Q: The target is the NIF system FeS cluster assembly NifU C-terminal domain-containing protein.

Target sequence: MEEKINAALADVRQVLARDGGDIELVEVTGDNIARVRLMGHCAGCPGARMTLKGIVEQILQEAVPEIKGVEAVD

Starting minibinder: NEAERRFQKLRRELKKKVDKTDEKKVTKKNVKEFKKILEKMSDIAQNHSYFSEDEKFHMRNLVNLAELLIKKGAYRQMLNVLKFGLSQ

This is the structural model for those sequences.
Amino acid sequence: MEEKINAALADVRQVLARDGGDIELVEVTGDNIARVRLMGHCAGCPGARMTLKGIVEQILQEAVPEIKGVEAVD
Amino acid sequence: NEAERRFQKLRRELKKKVDKTDEKKVTKKNVKEFKKILEKMSDIAQNHSYFSEDEKFHMRNLVNLAELLIKKGAYRQMLNVLKFGLSQ
């Protein structure tokens, strides 16, 4: 599970890095919620943070169907 | 404002195409068409001060993610990403 999560996040990180952003996995909860931290330029854009969270959720759920959702943490 | 008007026309066109596409039948041709429209939108956003930095960043991310998802053959995922991303 975590290997596929990390692989999917690595791809997302490459995309975000083009604009000075980054993302890291903080934890996966017991309810299979992936908690992530958005960093750099994407941390300072509230509207973009919410849209990006939903997009990351779509990417992670395709790679790891067991993931129920994604939460952005500070 | 001509840039805003053109941008919104493209957004409505893309949203209409995305909304009527059956996710079980999405093809490579479909997603390439979506990416083309998305790239036109991003070009408008990047080149006009009317658009906020949030909007410019959002458009660049959508284009880059679309490119990645097409490369991976994840067409259903691209459709869902666009449905979510265009709602903003």
């Amino acid at each position: 599970m975590e290997e596929k999560i990390n692989a999917a996040l690595a791809d997302v990180r490459q995309v975000l890095a083009r604009d000075g952003g980054d993302i890291e996995l903080v934890e996966v909860t017991g309810d299979n919620i992936a908690r992530v931290r958005l960093m750099g330029h994407c941390a300072g854009c509230p509207g973009a943070r919410m849209t990006l969270k939903g997009i990351v959720e779509q990417i992670l759920q395709e790679a790891v169907p067991e993931i129920k959702g994604v939460e952005a943490v500070d | 404002n001509e840039a805003e008007r053109r941008f919104q026309k493209l957004r409505r066109e893309l949203k209409k195409k995305v909304d009527k596409t059956d996710e079980k039948k999405v093809t490579k041709k479909n997603v390439k068409e979506f990416k083309k429209i998305l790239e036109k939108m991003s070009d408008i956003a990047q080149n006009h001060s009317y658009f906020s930095e949030d909007e410019k960043f959002h458009m660049r991310n959508l284009v880059n993610l679309a490119e990645l998802l097409i490369k991976k053959g994840a067409y259903r995922q691209m459709l869902n990403v666009l449905k979510f991303g265009l709602s903003q």

A: All structures and outcomes here are computed predictions, with nothing measured in a lab.

Q: Binder His58, in helix 3, rests against target Thr51. What does p.His58Met do?

A: It is predicted to improve binding. Met58 keeps that contact and adds target Ala48, probably because a flexible, nonpolar side chain suits this patch. The mutant becomes the parent for the next comparison.

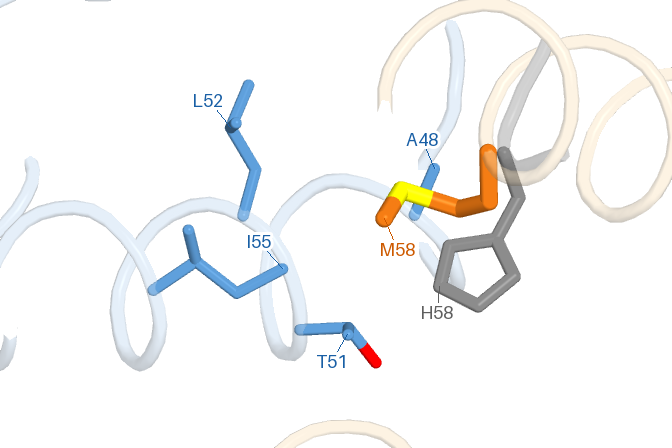
p.His58Met (old side chain gray, new orange) with target Ala48, Thr51, Leu52 and Ile55 (blue). Here and below, any dashes link polar atoms that lie close in one sampled model; a bond that most other predictions lack is treated as absent in the text.

Q: One turn along, binder Asn61 only grazes target Val15, Leu16 and Asp19. How does p.Asn61Phe fare?

A: Predicted affinity is far higher, and the mutation is kept. Phe61 settles against target Val15, Leu16, Leu52 and Ile55, apparently filling a hydrophobic hollow that the small, polar asparagine leaves open.

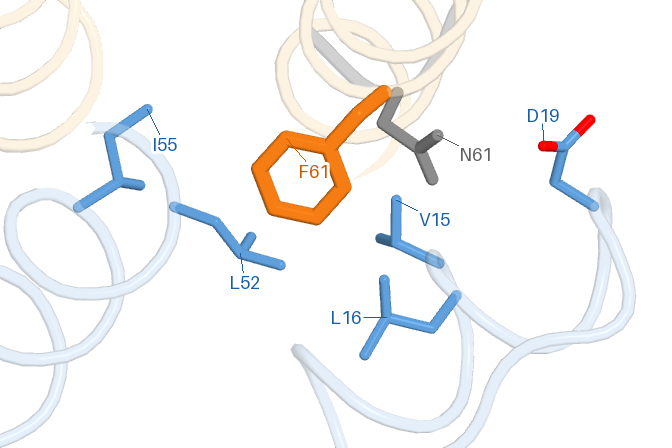
p.Asn61Phe with target Val15, Leu16, Asp19, Leu52 and Ile55.

Q: Binder Leu69 has no lasting target contact, and Gln77, in helix 4, skims target Gln58, Ile59 and Glu62. What about p.Leu69Tyr with p.Gln77Ala?

A: The pair ranks better and carries forward. Tyr69 reaches target Asp11, Ala77 just brushes target Glu62, and binder Phe61 gains target Val12. The added packing may help, but neither mutation can be credited alone.

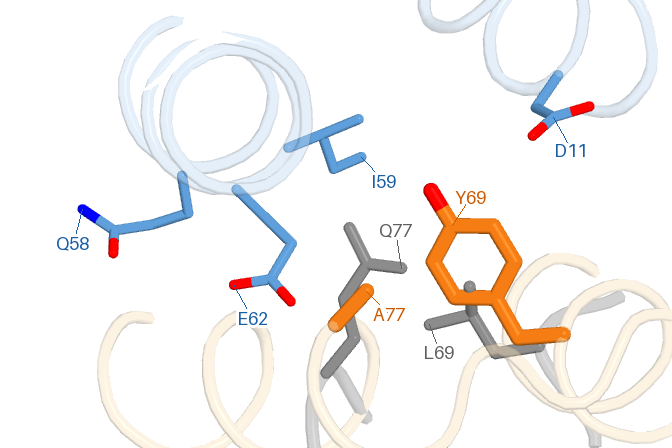
p.Leu69Tyr and p.Gln77Ala with target Asp11, Gln58, Ile59 and Glu62.

Q: Binder Asn64, in helix 3, hydrogen-bonds to target Arg18. What follows from p.Asn64Arg?

A: The ranking hardly moves, so the parent stays. Arg64 meets target Val15 and forms a salt bridge with target Asp19, but lies close to the positive Arg18. Repulsion and the lost hydrogen bond may cancel the gains.

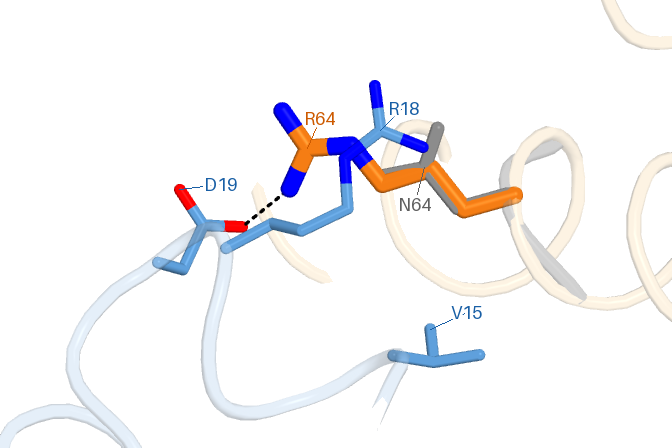
p.Asn64Arg with target Val15, Arg18 and Asp19.

Q: Binder Leu62 lightly touches target Ile55, as binder Asn80 does target Gln58 and Glu62. How do p.Leu62Thr and p.Asn80His do together?

A: They rank far worse and are dropped. His80 packs against both its neighbours and hydrogen-bonds to Glu62, but Thr62 has no stable contact, and binder Glu67 loses its salt bridge to target Arg18. Threonine, a poorer helix former, might unsettle helix 3, though the two effects cannot be separated.

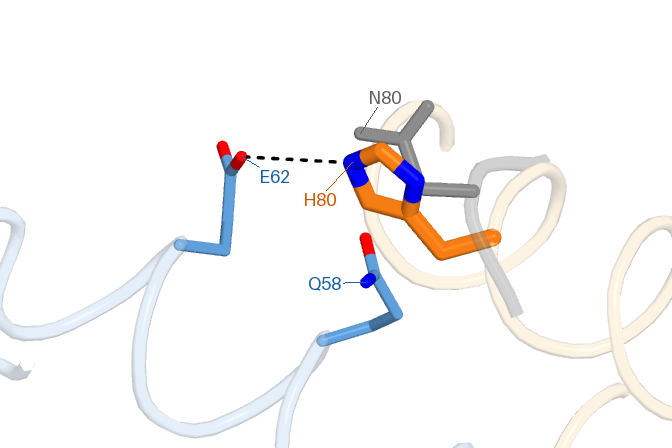
p.Asn80His with target Gln58 and Glu62.

Q: In helix 4, binder Arg76 forms a salt bridge with target Glu62. What happens with p.Arg76Met?

A: The mutant is predicted to bind more weakly, so arginine stays. Neutral Met76 scarcely reaches Glu62, which suggests that the charge pairing matters.

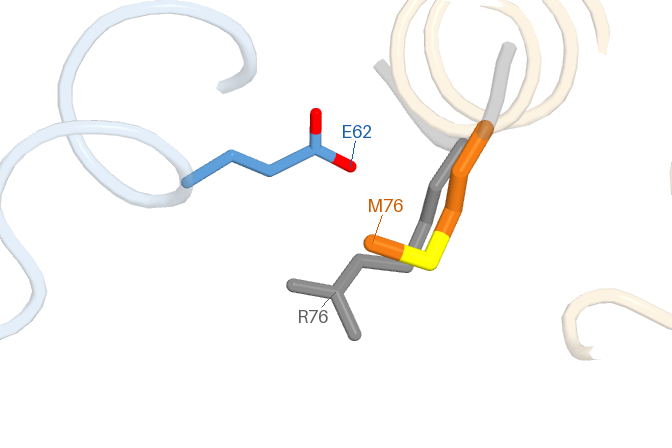
p.Arg76Met with target Glu62.

Q: Binder Ala74, in a loop, has no regular partner, while Asn80 still skims target Gln58 and Glu62. What of p.Ala74Lys plus p.Asn80Lys?

A: Predicted affinity is higher, making this the new parent. Lys74 forms a salt bridge with target Asp11, and Lys80 with target Glu62. Both plausibly complement the acidic surface, though their shares are unknown.

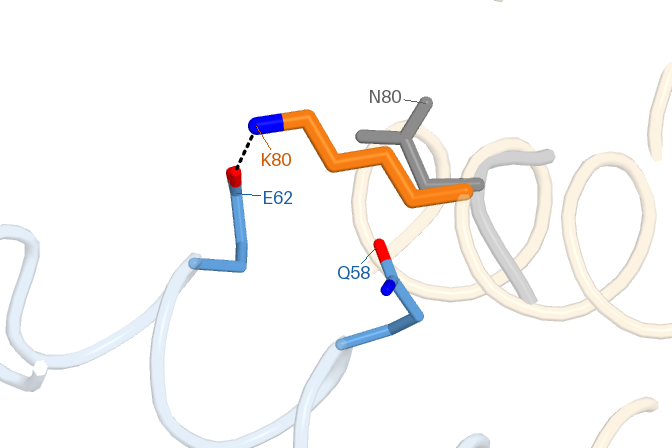
p.Asn80Lys with target Gln58 and Glu62.

Q: And p.Leu62Met, where the binder's leucine grazes target Ile55?

A: It ranks level with the parent and is not kept. Met62 also only grazes Ile55, so the swap seems to offer the target nothing new.

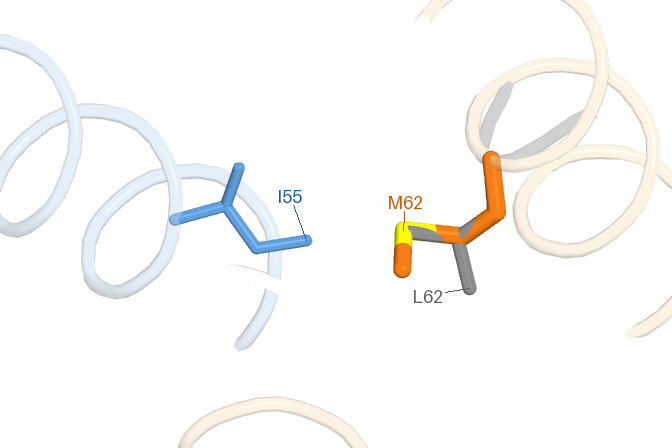
p.Leu62Met with target Ile55.

Q: In binder helix 4, Arg76 pairs with target Glu62, and Phe84 covers target Thr51, Gly54, Ile55 and Gln58. What do p.Arg76Asn and p.Phe84Asn do?

A: Together they are predicted to impair binding severely, and the parent stands. Asn76 hardly reaches Glu62, and Asn84 offers only a hydrogen bond to Gln58. Losing both the salt bridge and a flat ring over the glycine is the likely cost.

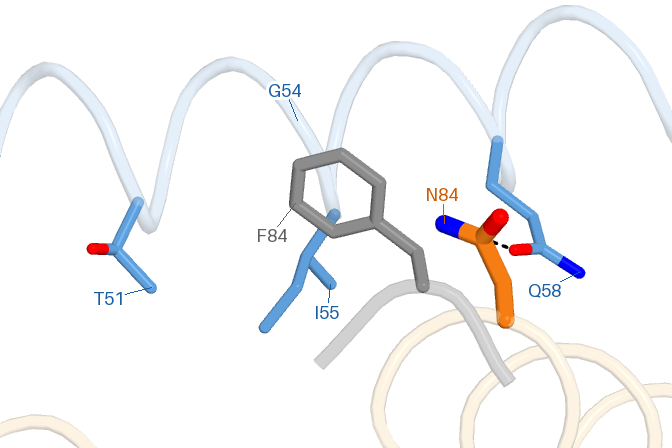
p.Phe84Asn with target Thr51, Gly54, Ile55 and Gln58.

Q: Binder Lys72, in helix 3, forms a salt bridge with target Asp11. How does p.Lys72Ser compare?

A: Predicted affinity is about the same, and lysine stays. Ser72 loses the contact, and binder Glu67 loses its bridge to target Arg18. Perhaps binder Lys74, also paired with Asp11, makes Lys72 dispensable.

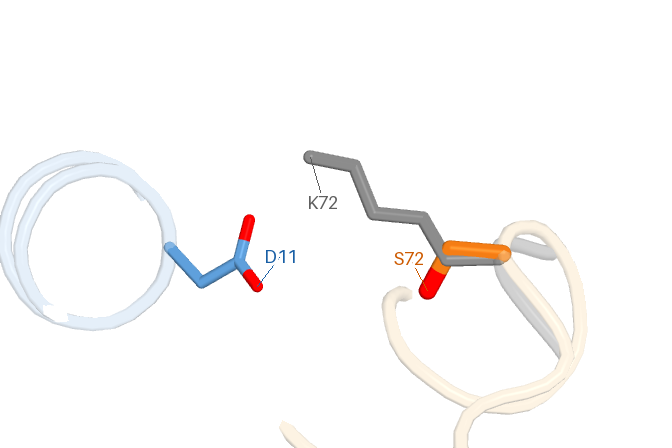
p.Lys72Ser with target Asp11.

Q: Earlier in that helix, binder Phe57 lies against target Leu16, Asp19, Cys42 and Ala48. What about p.Phe57Ile?

A: It ranks much like the parent, which remains. Ile57 touches target His41 and Cys45 instead, and binder Met58 gains target Leu52, possibly an even trade in packing.

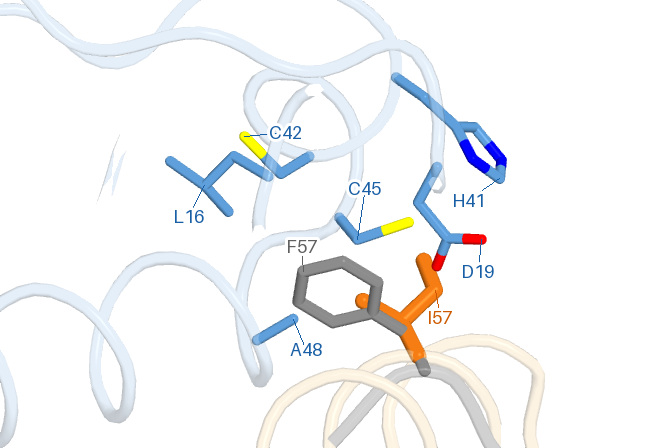
p.Phe57Ile with target Leu16, Asp19, His41, Cys42, Cys45 and Ala48.

Q: Binder Phe61 sits among target Val12, Val15, Leu16, Leu52 and Ile55, and binder Arg76 pairs with target Glu62. What comes of p.Phe61Trp with p.Arg76Lys?

A: Predicted affinity is far lower, and neither is kept. Trp61 has the same neighbours, but binder Phe57, Leu65 and Phe84 lose target Leu16, Val15 and Thr51, respectively. Lys76 touches Glu62 without a salt bridge. The bulkier ring may wedge the surfaces apart, and the missing bridge could also contribute.

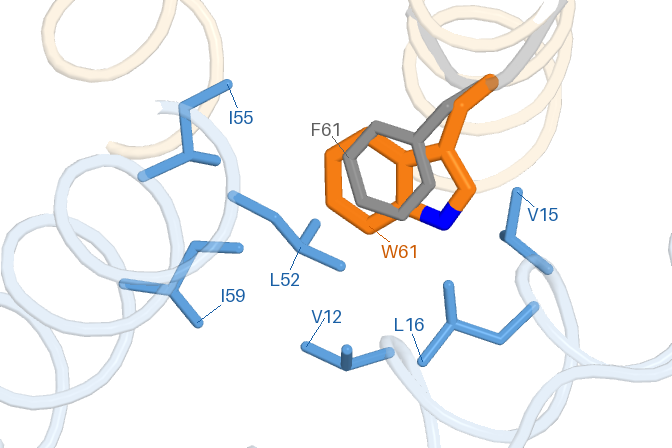
p.Phe61Trp with target Val12, Val15, Leu16, Leu52, Ile55 and Ile59.

Q: Binder Glu13, in helix 1, makes no sustained contact with the target. What is the effect of p.Glu13Arg?

A: Essentially none is predicted, so the parent is unchanged. Arg13 finds no partner either, and is presumably too distant for the charge reversal to count.

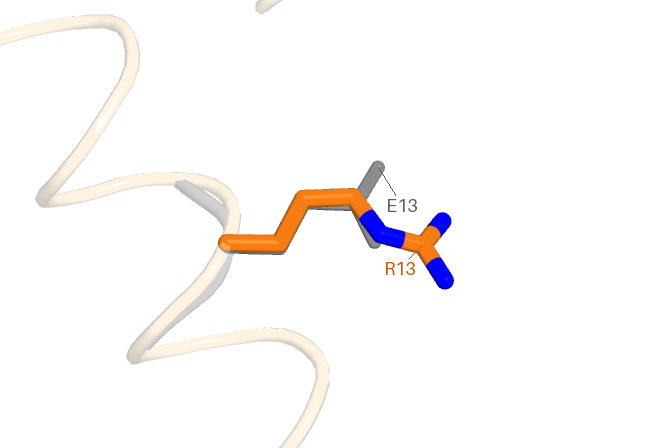
p.Glu13Arg, with no target residue near enough to draw.

Q: Binder Phe61 occupies the hydrophobic hollow, and Phe84 covers the patch around target Gly54. How about p.Phe61Met with p.Phe84Val?

A: This mutant ranks worse and is set aside. Met61 loses target Val12, while Val84 keeps target Gly54 and Gln58 but gives up Thr51 and Ile55. The smaller side chains probably bury less surface, though either could be responsible.

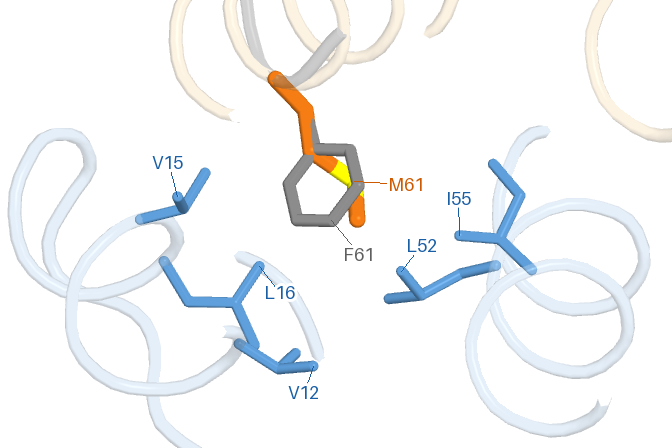
p.Phe61Met with target Val12, Val15, Leu16, Leu52 and Ile55.

Q: Returning to binder Phe57, against target Leu16, Asp19, Cys42 and Ala48, what does p.Phe57Tyr change?

A: Predicted binding is similar, so phenylalanine stays. Tyr57 exchanges target Leu16 for His41, and this partly polar site seems to accept the hydroxyl without benefit.

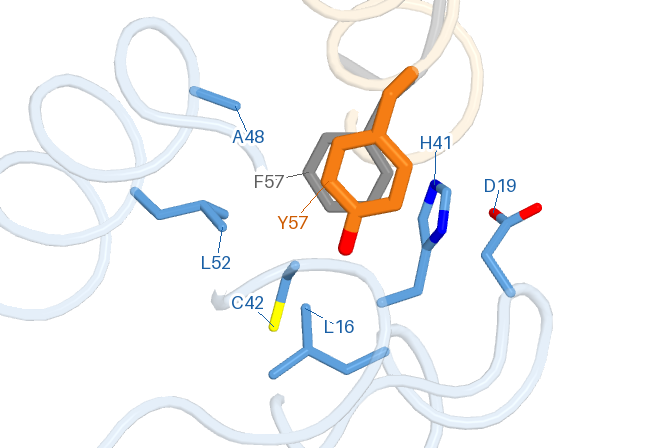
p.Phe57Tyr with target Leu16, Asp19, His41, Cys42, Ala48 and Leu52.

Q: What if p.Phe57Trp at that same site comes with p.Leu68Tyr, where the binder's leucine touches target Asp11 and Gln14?

A: The mutant is predicted to bind far more weakly and is discarded. Trp57 adds target His41 and Leu52, and Tyr68 adds target Val15 and a hydrogen bond to Asp11. However, binder Phe61 loses target Val12, and binder Asn64 loses its hydrogen bond to target Arg18. Extra bulk at either position may disturb the surrounding fit.

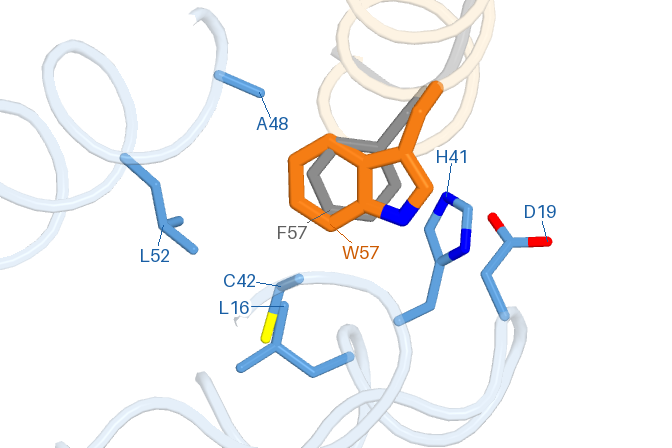
p.Phe57Trp with target Leu16, Asp19, His41, Cys42, Ala48 and Leu52.

Q: Which design ranks best overall?

A: The one carrying p.His58Met, p.Asn61Phe, p.Leu69Tyr, p.Ala74Lys, p.Gln77Ala and p.Asn80Lys. It ranks far better than the start, and its interface is predicted with confidence.

Final sequence: NEAERRFQKLRRELKKKVDKTDEKKVTKKNVKEFKKILEKMSDIAQNHSYFSEDEKFMMRFLVNLAELYIKKGKYRAMLKVLKFGLSQ

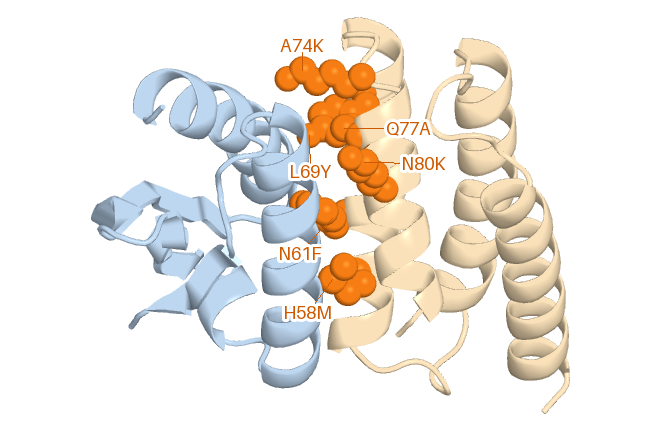
The final complex, target pale blue and binder pale orange, with side chains that differ from the start as orange spheres.

Q: What does this target want from a binder?

A: The predictions favor a nonpolar centre on binder helices 3 and 4: Phe61 in the hollow lined by target Val12, Val15, Leu16, Leu52 and Ile55, Met58 against target Ala48, and probably Phe84 over target Gly54. Around it, they favor positive side chains facing acids, with binder Arg76 and Lys80 at target Glu62, and binder Lys74 at target Asp11. Binder position 57 accepts phenylalanine, isoleucine or tyrosine, and Lys72 appears replaceable.

They disfavor giving up the Arg76 salt bridge. On the evidence of paired mutations only, they also caution against shrinking binder residues 61 and 84, against threonine at 62, and against tryptophan at 57 or 61 or tyrosine at 68, even where a larger ring adds contacts.